The target was a single-stranded DNA-binding protein from the phage Lauvirus lau218, possibly one domain of it. Its site combined a strand available for backbone pairing with a neighboring helix and several loops.

Target sequence: MKNNNKKIEAFLTPTGTAMWASIIEPNKKFNADGVYMIDIQFDLETIDVVKKMLEKQRDDFLEVCLEDGTIKGAKANKVVVADVLRETEDKDGNLTGGVYIKAKQYTKTWDGKPQKVTIVDASGRVLQNFKKLVGNGSQVRAKLYPKPYYMASTNTVGISLRINAVQIIDLIEFSSNGQGSDFEAVEGGFTDNNDNIMANFGNVADEVKEPAMVADANF

Starting nanobody sequence: QVQLVETGGGLVQAGGSLRLSCAASGNFSSLKIMGWFRQAPGKQRELVAAISSDGKANYADSVKGRFTISRDNTKGSVYLQMNSLKPEDTAVYYCAADDDDGSSDDYNYWGRGTQVTVSS

The predicted pose of the binder on its target:
Amino acid sequence: MKNNNKKIEAFLTPTGTAMWASIIEPNKKFNADGVYMIDIQFDLETIDVVKKMLEKQRDDFLEVCLEDGTIKGAKANKVVVADVLRETEDKDGNLTGGVYIKAKQYTKTWDGKPQKVTIVDASGRVLQNFKKLVGNGSQVRAKLYPKPYYMASTNTVGISLRINAVQIIDLIEFSSNGQGSDFEAVEGGFTDNNDNIMANFGNVADEVKEPAMVADANF
Amino acid sequence: QVQLVETGGGLVQAGGSLRLSCAASGNFSSLKIMGWFRQAPGKQRELVAAISSDGKANYADSVKGRFTISRDNTKGSVYLQMNSLKPEDTAVYYCAADDDDGSSDDYNYWGRGTQVTVSS
Repeated sequence: MKNNNKKIEAFLTPTGTAMWASIIEPNKKFNADGVYMIDIQFDLETIDVVKKMLEKQRDDFLEVCLEDGTIKGAKANKVVVADVLRETEDKDGNLTGGVYIKAKQYTKTWDGKPQKVTIVDASGRVLQNFKKLVGNGSQVRAKLYPKPYYMASTNTVGISLRINAVQIIDLIEFSSNGQGSDFEAVEGGFTDNNDNIMANFGNVADEVKEPAMVADANF
Repeated sequence: QVQLVETGGGLVQAGGSLRLSCAASGNFSSLKIMGWFRQAPGKQRELVAAISSDGKANYADSVKGRFTISRDNTKGSVYLQMNSLKPEDTAVYYCAADDDDGSSDDYNYWGRGTQVTVSS
């Protein structure tokens, strides 16, 4: 069995700013099984070492594809090389000067076994029952697996990032103001005779709309 | 290393059948996993079926009992027999292959895709 020259090693990011994280509960907007997702923002100087490492892995994979004929003919001169970092944008699509990476993890392995993102606290301890949602602005480090790819439909070589674990350095907890009642009491109205302490969880689902960045196709 | 070419897509009425084929060329002897993914408009790509080089197969719940994946390691080919097709099976179907059977659905090589349209 010879896997050693194909094995992808994980890496740790520097500390960055989490955006649009669905690492506790999977994002089900586009897939019924859901996908764990996170964007992590950095200053370019902070992420430069990772950028160069990912570019090298992507470029080495491109060279293999060219040498072994995976990409041939006229397509070899027209390969699209996907950037390893993304540039942050405002609502109008204007660049704001920051960069980010996008990473995801599927809720099942190739053979159907469930999987989750491992959550680690600032001391390095794995949190077994962590339920708090990670809000925008949280400071995190991520353990990621890079995976180079070639997509024939777009003649593109790139690199994708799979989430193994996220260390939470500083948590901004996501909470919905709609989980409490927004309605005034109406005297004499209907009440449910329910003294369950779980009663009065917000009945109005607070639908959090995904930003356009999260809705981007990931290929 | 590996070029993937899908064939067999097309238009079919609900209840009908199609057989997708994917031929790998190049150095396909190292491929650990081959599989089929699909993407419908407005949705993310999802796994349909995957098969290891030793013949172990896995299927999405939505296709179990209707679809069968098979693999010919000597030809570097993977096939998807799709029976009892439903309109919700309409999608672009991609052949994909990976040289490492890690715990991820991220594959190294992706084909061009073939359209499957199931009319009601």

All structures and outcomes described here were computed, and none was measured. Residues are numbered sequentially along each chain, not by an antibody scheme.

At the start, binder N108 and W110 paired with the backbone of target Y150 and A152, while binder CDR1 and CDR2 gathered around the target's own W110, in a loop.

The first mutant carried D100→N in CDR3, where the aspartate grazed target K7 and K147. It was predicted to perform better than the starting design and became the parent sequence. The asparagine only brushed target K147, so the contacts did not explain why removing the charge helped.

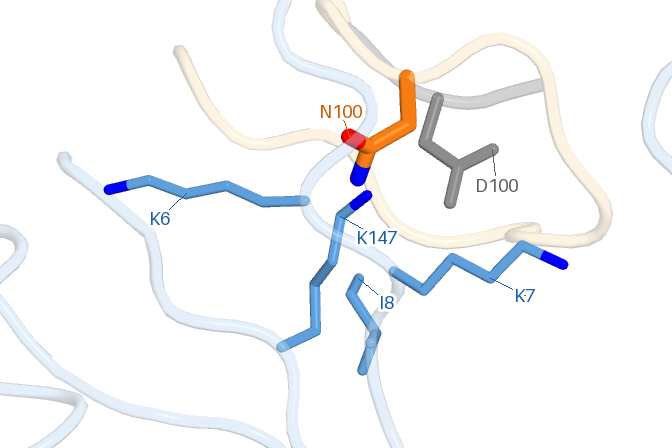
D100→N near target K6, K7, I8 and K147, with the old side chain gray, the new one orange and target residues blue. Throughout, dashed lines are the polar contacts of just the one model drawn; only those that persist from model to model count as bonds in the text.

D98→H replaced a CDR3 aspartate that formed a salt bridge with target K147. Predicted binding was far weaker, and the parent sequence stayed. The mutant could not be placed with confidence, probably because a mostly neutral histidine cannot supply the negative charge that suits the lysine.

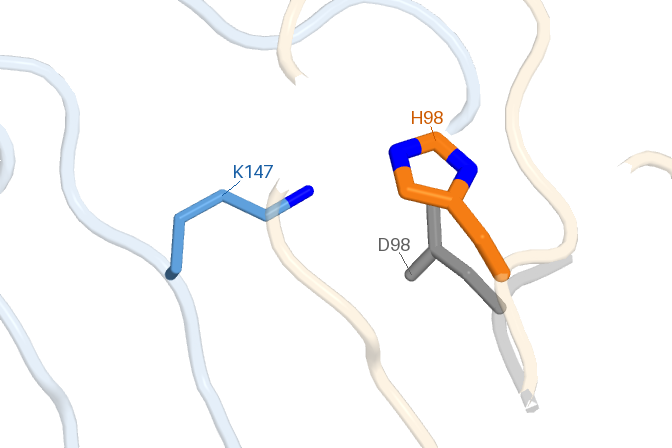
D98→H beside target K147.

N100→L changed the CDR3 asparagine that brushed target K147. The computed strength of binding shrank sharply, and asparagine was kept. Leucine made the same marginal contact, while binder Q1 lost its packing against target G69. A neutral polar group may suit this position, though the local contacts gave no clear reason.

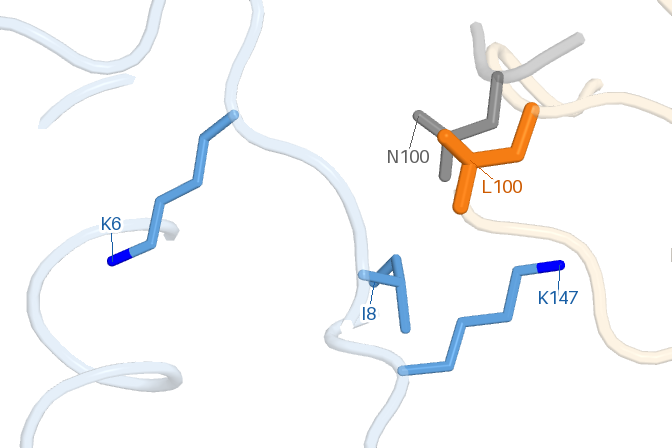
N100→L near target K6, I8 and K147.

D101→Y altered a CDR3 residue with no steady target contact. This mutant was predicted to perform far better and became the parent sequence. In a shifted pose, the tyrosine lay against target N3, N4, K6, F61, V64 and P148, and its backbone hydrogen-bonded to K147. Binder G102 and S103 gained backbone pairing with target K6 and P146, respectively. The ring probably provided packing that a short, charged side chain could not.

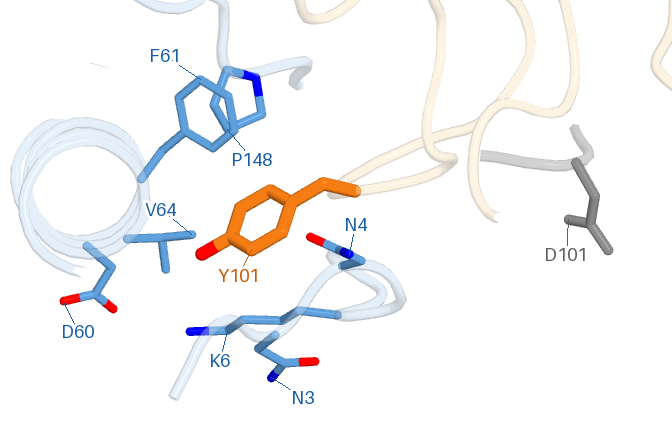
D101→Y among target N3, N4, K6, F61, V64 and P148, with the old binder laid onto the new pose.

The next mutant combined D98→Q, S103→M and N108→D in CDR3. Binder D98 had bridged to target K147, S103 had engaged target Y145 through K147, and N108 had touched target F61 and bonded to P148 and Y150. Modelled binding was much weaker, and the set was dropped. No reliable pose emerged. Losing the salt bridge was a plausible cause, but no substitution was isolated.

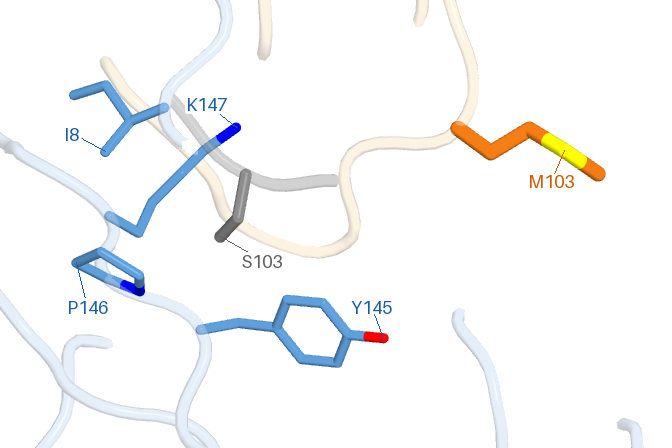
S103→M near target I8, Y145, P146 and K147, with the mutant laid onto the earlier pose.

Y101→G, G102→V and N108→S changed the broadly packed CDR3 tyrosine, the glycine paired with target K6, and the asparagine against target F61. Expected binding strength fell steeply, so the parent sequence stood. The pose moved, with binder G101 and V102 bonding through their backbones to target W110. Binder S108 kept the strand hydrogen bonds but missed target F61. Lost packing may have outweighed the new bonds.

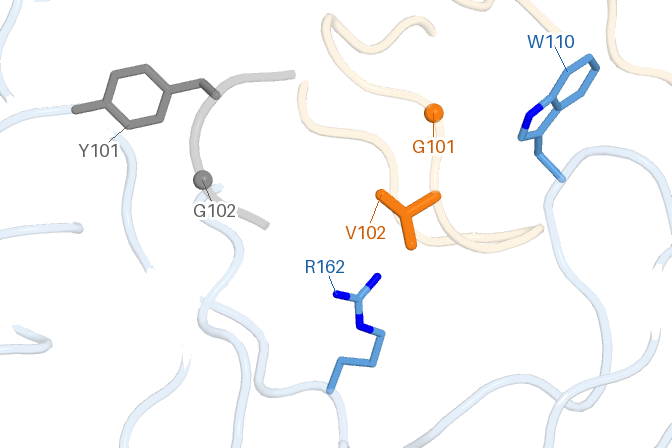
Y101→G and G102→V near target W110 and R162, with the old binder laid onto the new pose.

I33→V shortened a CDR1 side chain resting on target W110. The mutant performed far worse in the prediction and was set aside. Valine still reached the tryptophan, but the pose shifted and binder Y101 left target N4 and K6 for target W110. The cost may have come from this rearrangement more than from the local contact.

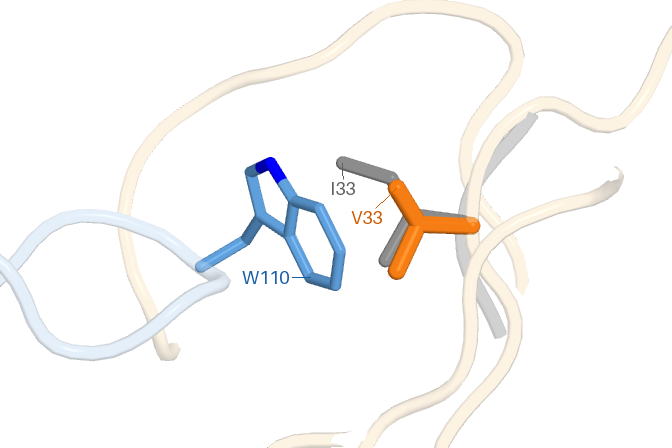
I33→V beside target W110.

N58→Y in CDR2 came with D99→N and G102→W in CDR3. Binder N58 had bonded to the backbone of target W110 and touched D111, D99 had grazed target N4 and N5, and G102 had paired with target K6. Predicted binding was far weaker, and none was retained. The new tyrosine covered target W110 through G112, binder N99 stayed marginal, and the new tryptophan met target I8 and R162. Binder Y101 lost target N4, K6 and F61, suggesting that the added bulk displaced CDR3.

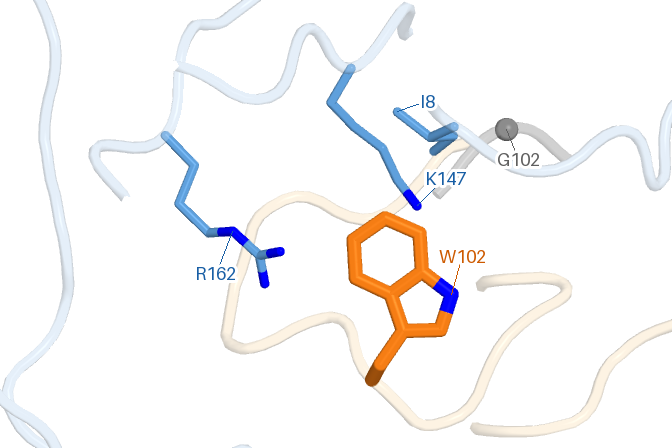
G102→W near target I8, K147 and R162, with the old binder laid onto the new pose.

D105→G removed a CDR3 side chain that only skimmed target W110. Computed binding strength shrank, leaving the parent sequence in place. The glycine backbone bonded to target Y106, and binder Y101 and G102 moved onto target W110. These gains apparently did not repay the loss of packing against target N4 and K6 and of a salt bridge between binder D61 and target K108.

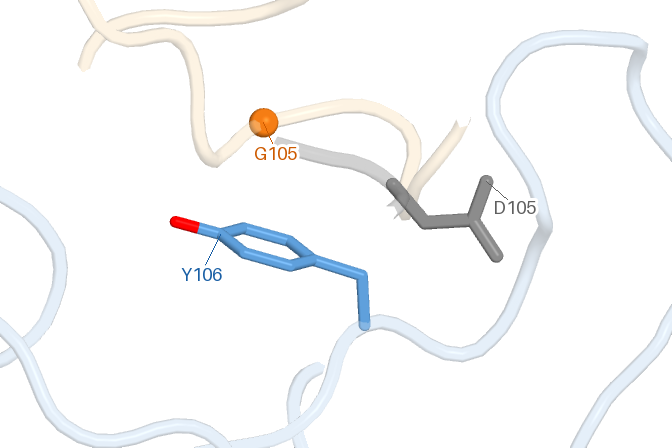
D105→G beside target Y106, with the old binder laid onto the new pose.

Y107→E replaced a CDR3 tyrosine in light contact with target W110, K147 and Y149. The mutant was predicted to perform far worse and was discarded. It had no dependable pose. Such faint contacts did not explain the loss, though the ring may have supported the shape of CDR3.

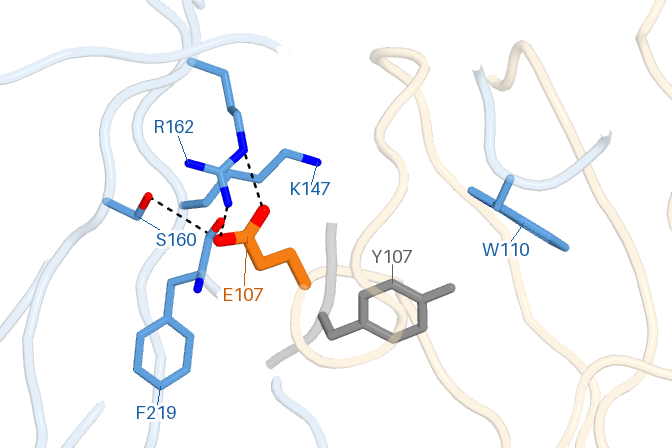
Y107→E near target W110, K147, S160, R162 and F219.

Y101→H, D106→L and N108→D were combined in CDR3. The tyrosine and asparagine had both touched target F61, while the aspartate had lain against target K147 and formed a salt bridge with R162. Modelled binding was much weaker, and the parent sequence remained. No trustworthy placement was found. Reduced packing, the missing salt bridge or the new charge could each have contributed.

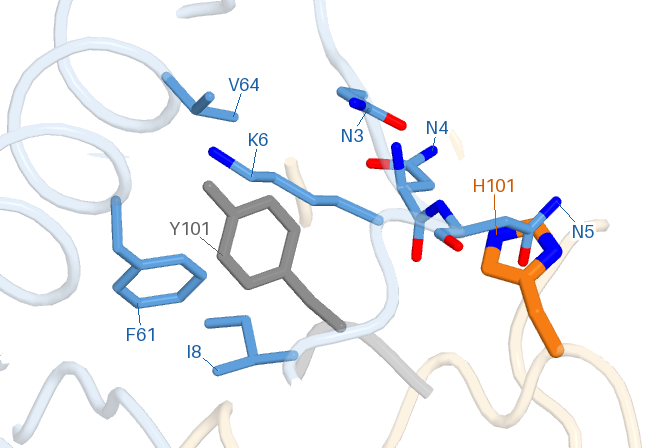
Y101→H near target N3, N4, K6, F61 and V64, with the mutant laid onto the earlier pose.

Another mutant joined I33→V in CDR1 with D99→T and D105→G in CDR3. Binder I33 had rested on target W110, D105 had skimmed it, and D99 had grazed target N4 and N5. Predicted binding strength grew, and this became the parent sequence. The valine stayed on target W110, the threonine made no steady contact, and the glycine bonded to target Y106. In the shifted pose, binder Y101 left target N4 and K6 to join binder G102 at target W110, and binder S103 bonded to target Q105. I33→V and D105→G had each hurt alone, despite similar movements, and D99→T was never tried alone, so the gain could be credited only to the combination.

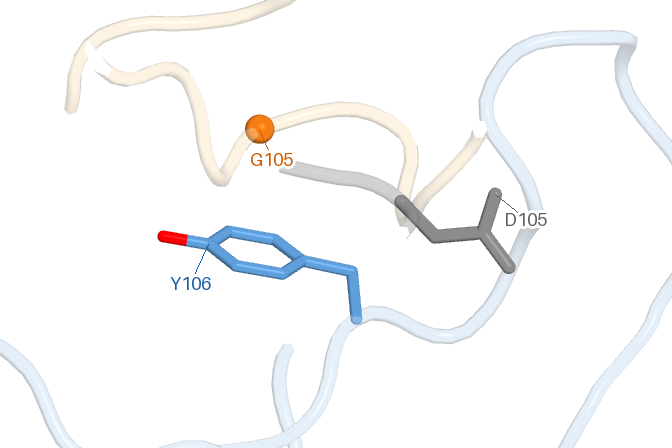
D105→G in the triple mutant beside target Y106, with the old binder laid onto the new pose.

Y101→E, Y107→E and N108→H changed three CDR3 residues: one packed against target W110, one in light contact, and one bonded to target P148 and Y150. The mutant was computed to perform far worse and was not kept. Both glutamates made only faint contact, and binder S104 lost its backbone pairing with target K108. The histidine preserved the strand bonds and added packing against target F61 and K147. Trading rings for charges was a likely cause, though it was not tested separately.

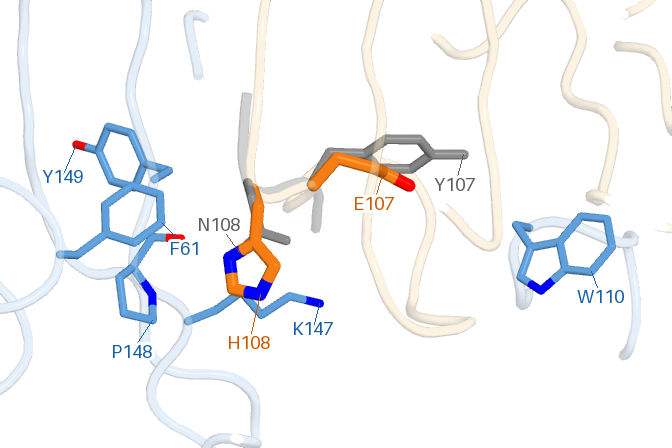
N108→H and Y107→E near target F61, W110, K147, P148 and Y149.

S30→F in CDR1 accompanied D98→E and S103→F in CDR3. Binder S30 had no steady contact, D98 had bridged to target K147, and S103 had bonded to target Q105 and Q115 while touching Y106. Expected binding was far weaker, and the set was dropped. Binder F30 reached target N4, the glutamate kept the salt bridge, and binder F103 lay against target Y145 and R162. The new packing may not have offset the lost serine hydrogen bonds and the broken pairing of binder G102 with target W110.

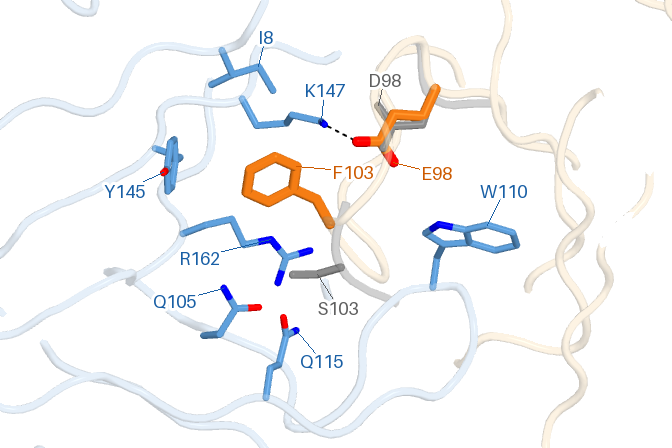
S103→F and D98→E near target Q105, Q115, Y145, K147 and R162.

Y107→H put a smaller, more polar ring where the CDR3 tyrosine brushed target W110, K147 and Y149. Predicted binding strength dropped steeply, and tyrosine stayed. As with glutamate, no pose was convincing, which suggested a structural role that the contacts did not reveal.

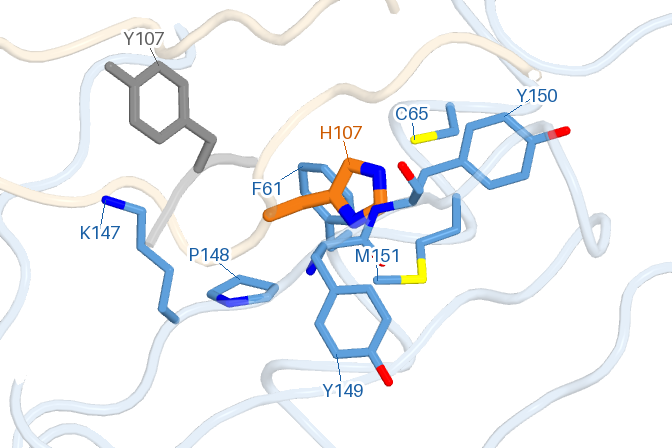
Y107→H near target F61, K147, P148, Y149 and Y150, with the mutant laid onto the earlier pose.

The best design carried I33→V, D99→T, D100→N, D101→Y and D105→G. It was predicted to bind far better than the starting nanobody, with a confidently modelled interface.

Final sequence: QVQLVETGGGLVQAGGSLRLSCAASGNFSSLKVMGWFRQAPGKQRELVAAISSDGKANYADSVKGRFTISRDNTKGSVYLQMNSLKPEDTAVYYCAADTNYGSSGDYNYWGRGTQVTVSS

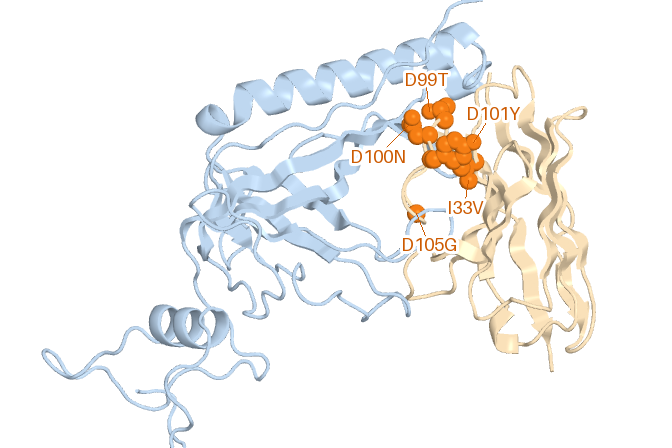
The final complex, with the target pale blue, the binder pale orange and side chains that differ from the start as orange spheres.

The predictions favored a binder that paired its N108 and W110 with the backbone of target Y150 and A152, and offered acidic D98 and D106 to target K147 and R162. They favored surrounding target W110 with binder V33, S52, K56, N58 and an aromatic Y101. Small residues at binder positions 102 to 105 suited close hydrogen bonding to that target loop, although G105 and V33 were favored only together and alongside T99. Asparagine at binder position 100 and tyrosine at 107 were preferred despite scant contact. The predictions disfavored mutants that removed the acid at 98, replaced the tyrosine at 101 or 107, or added bulk at 102 or 103, though much of that evidence came from combined substitutions.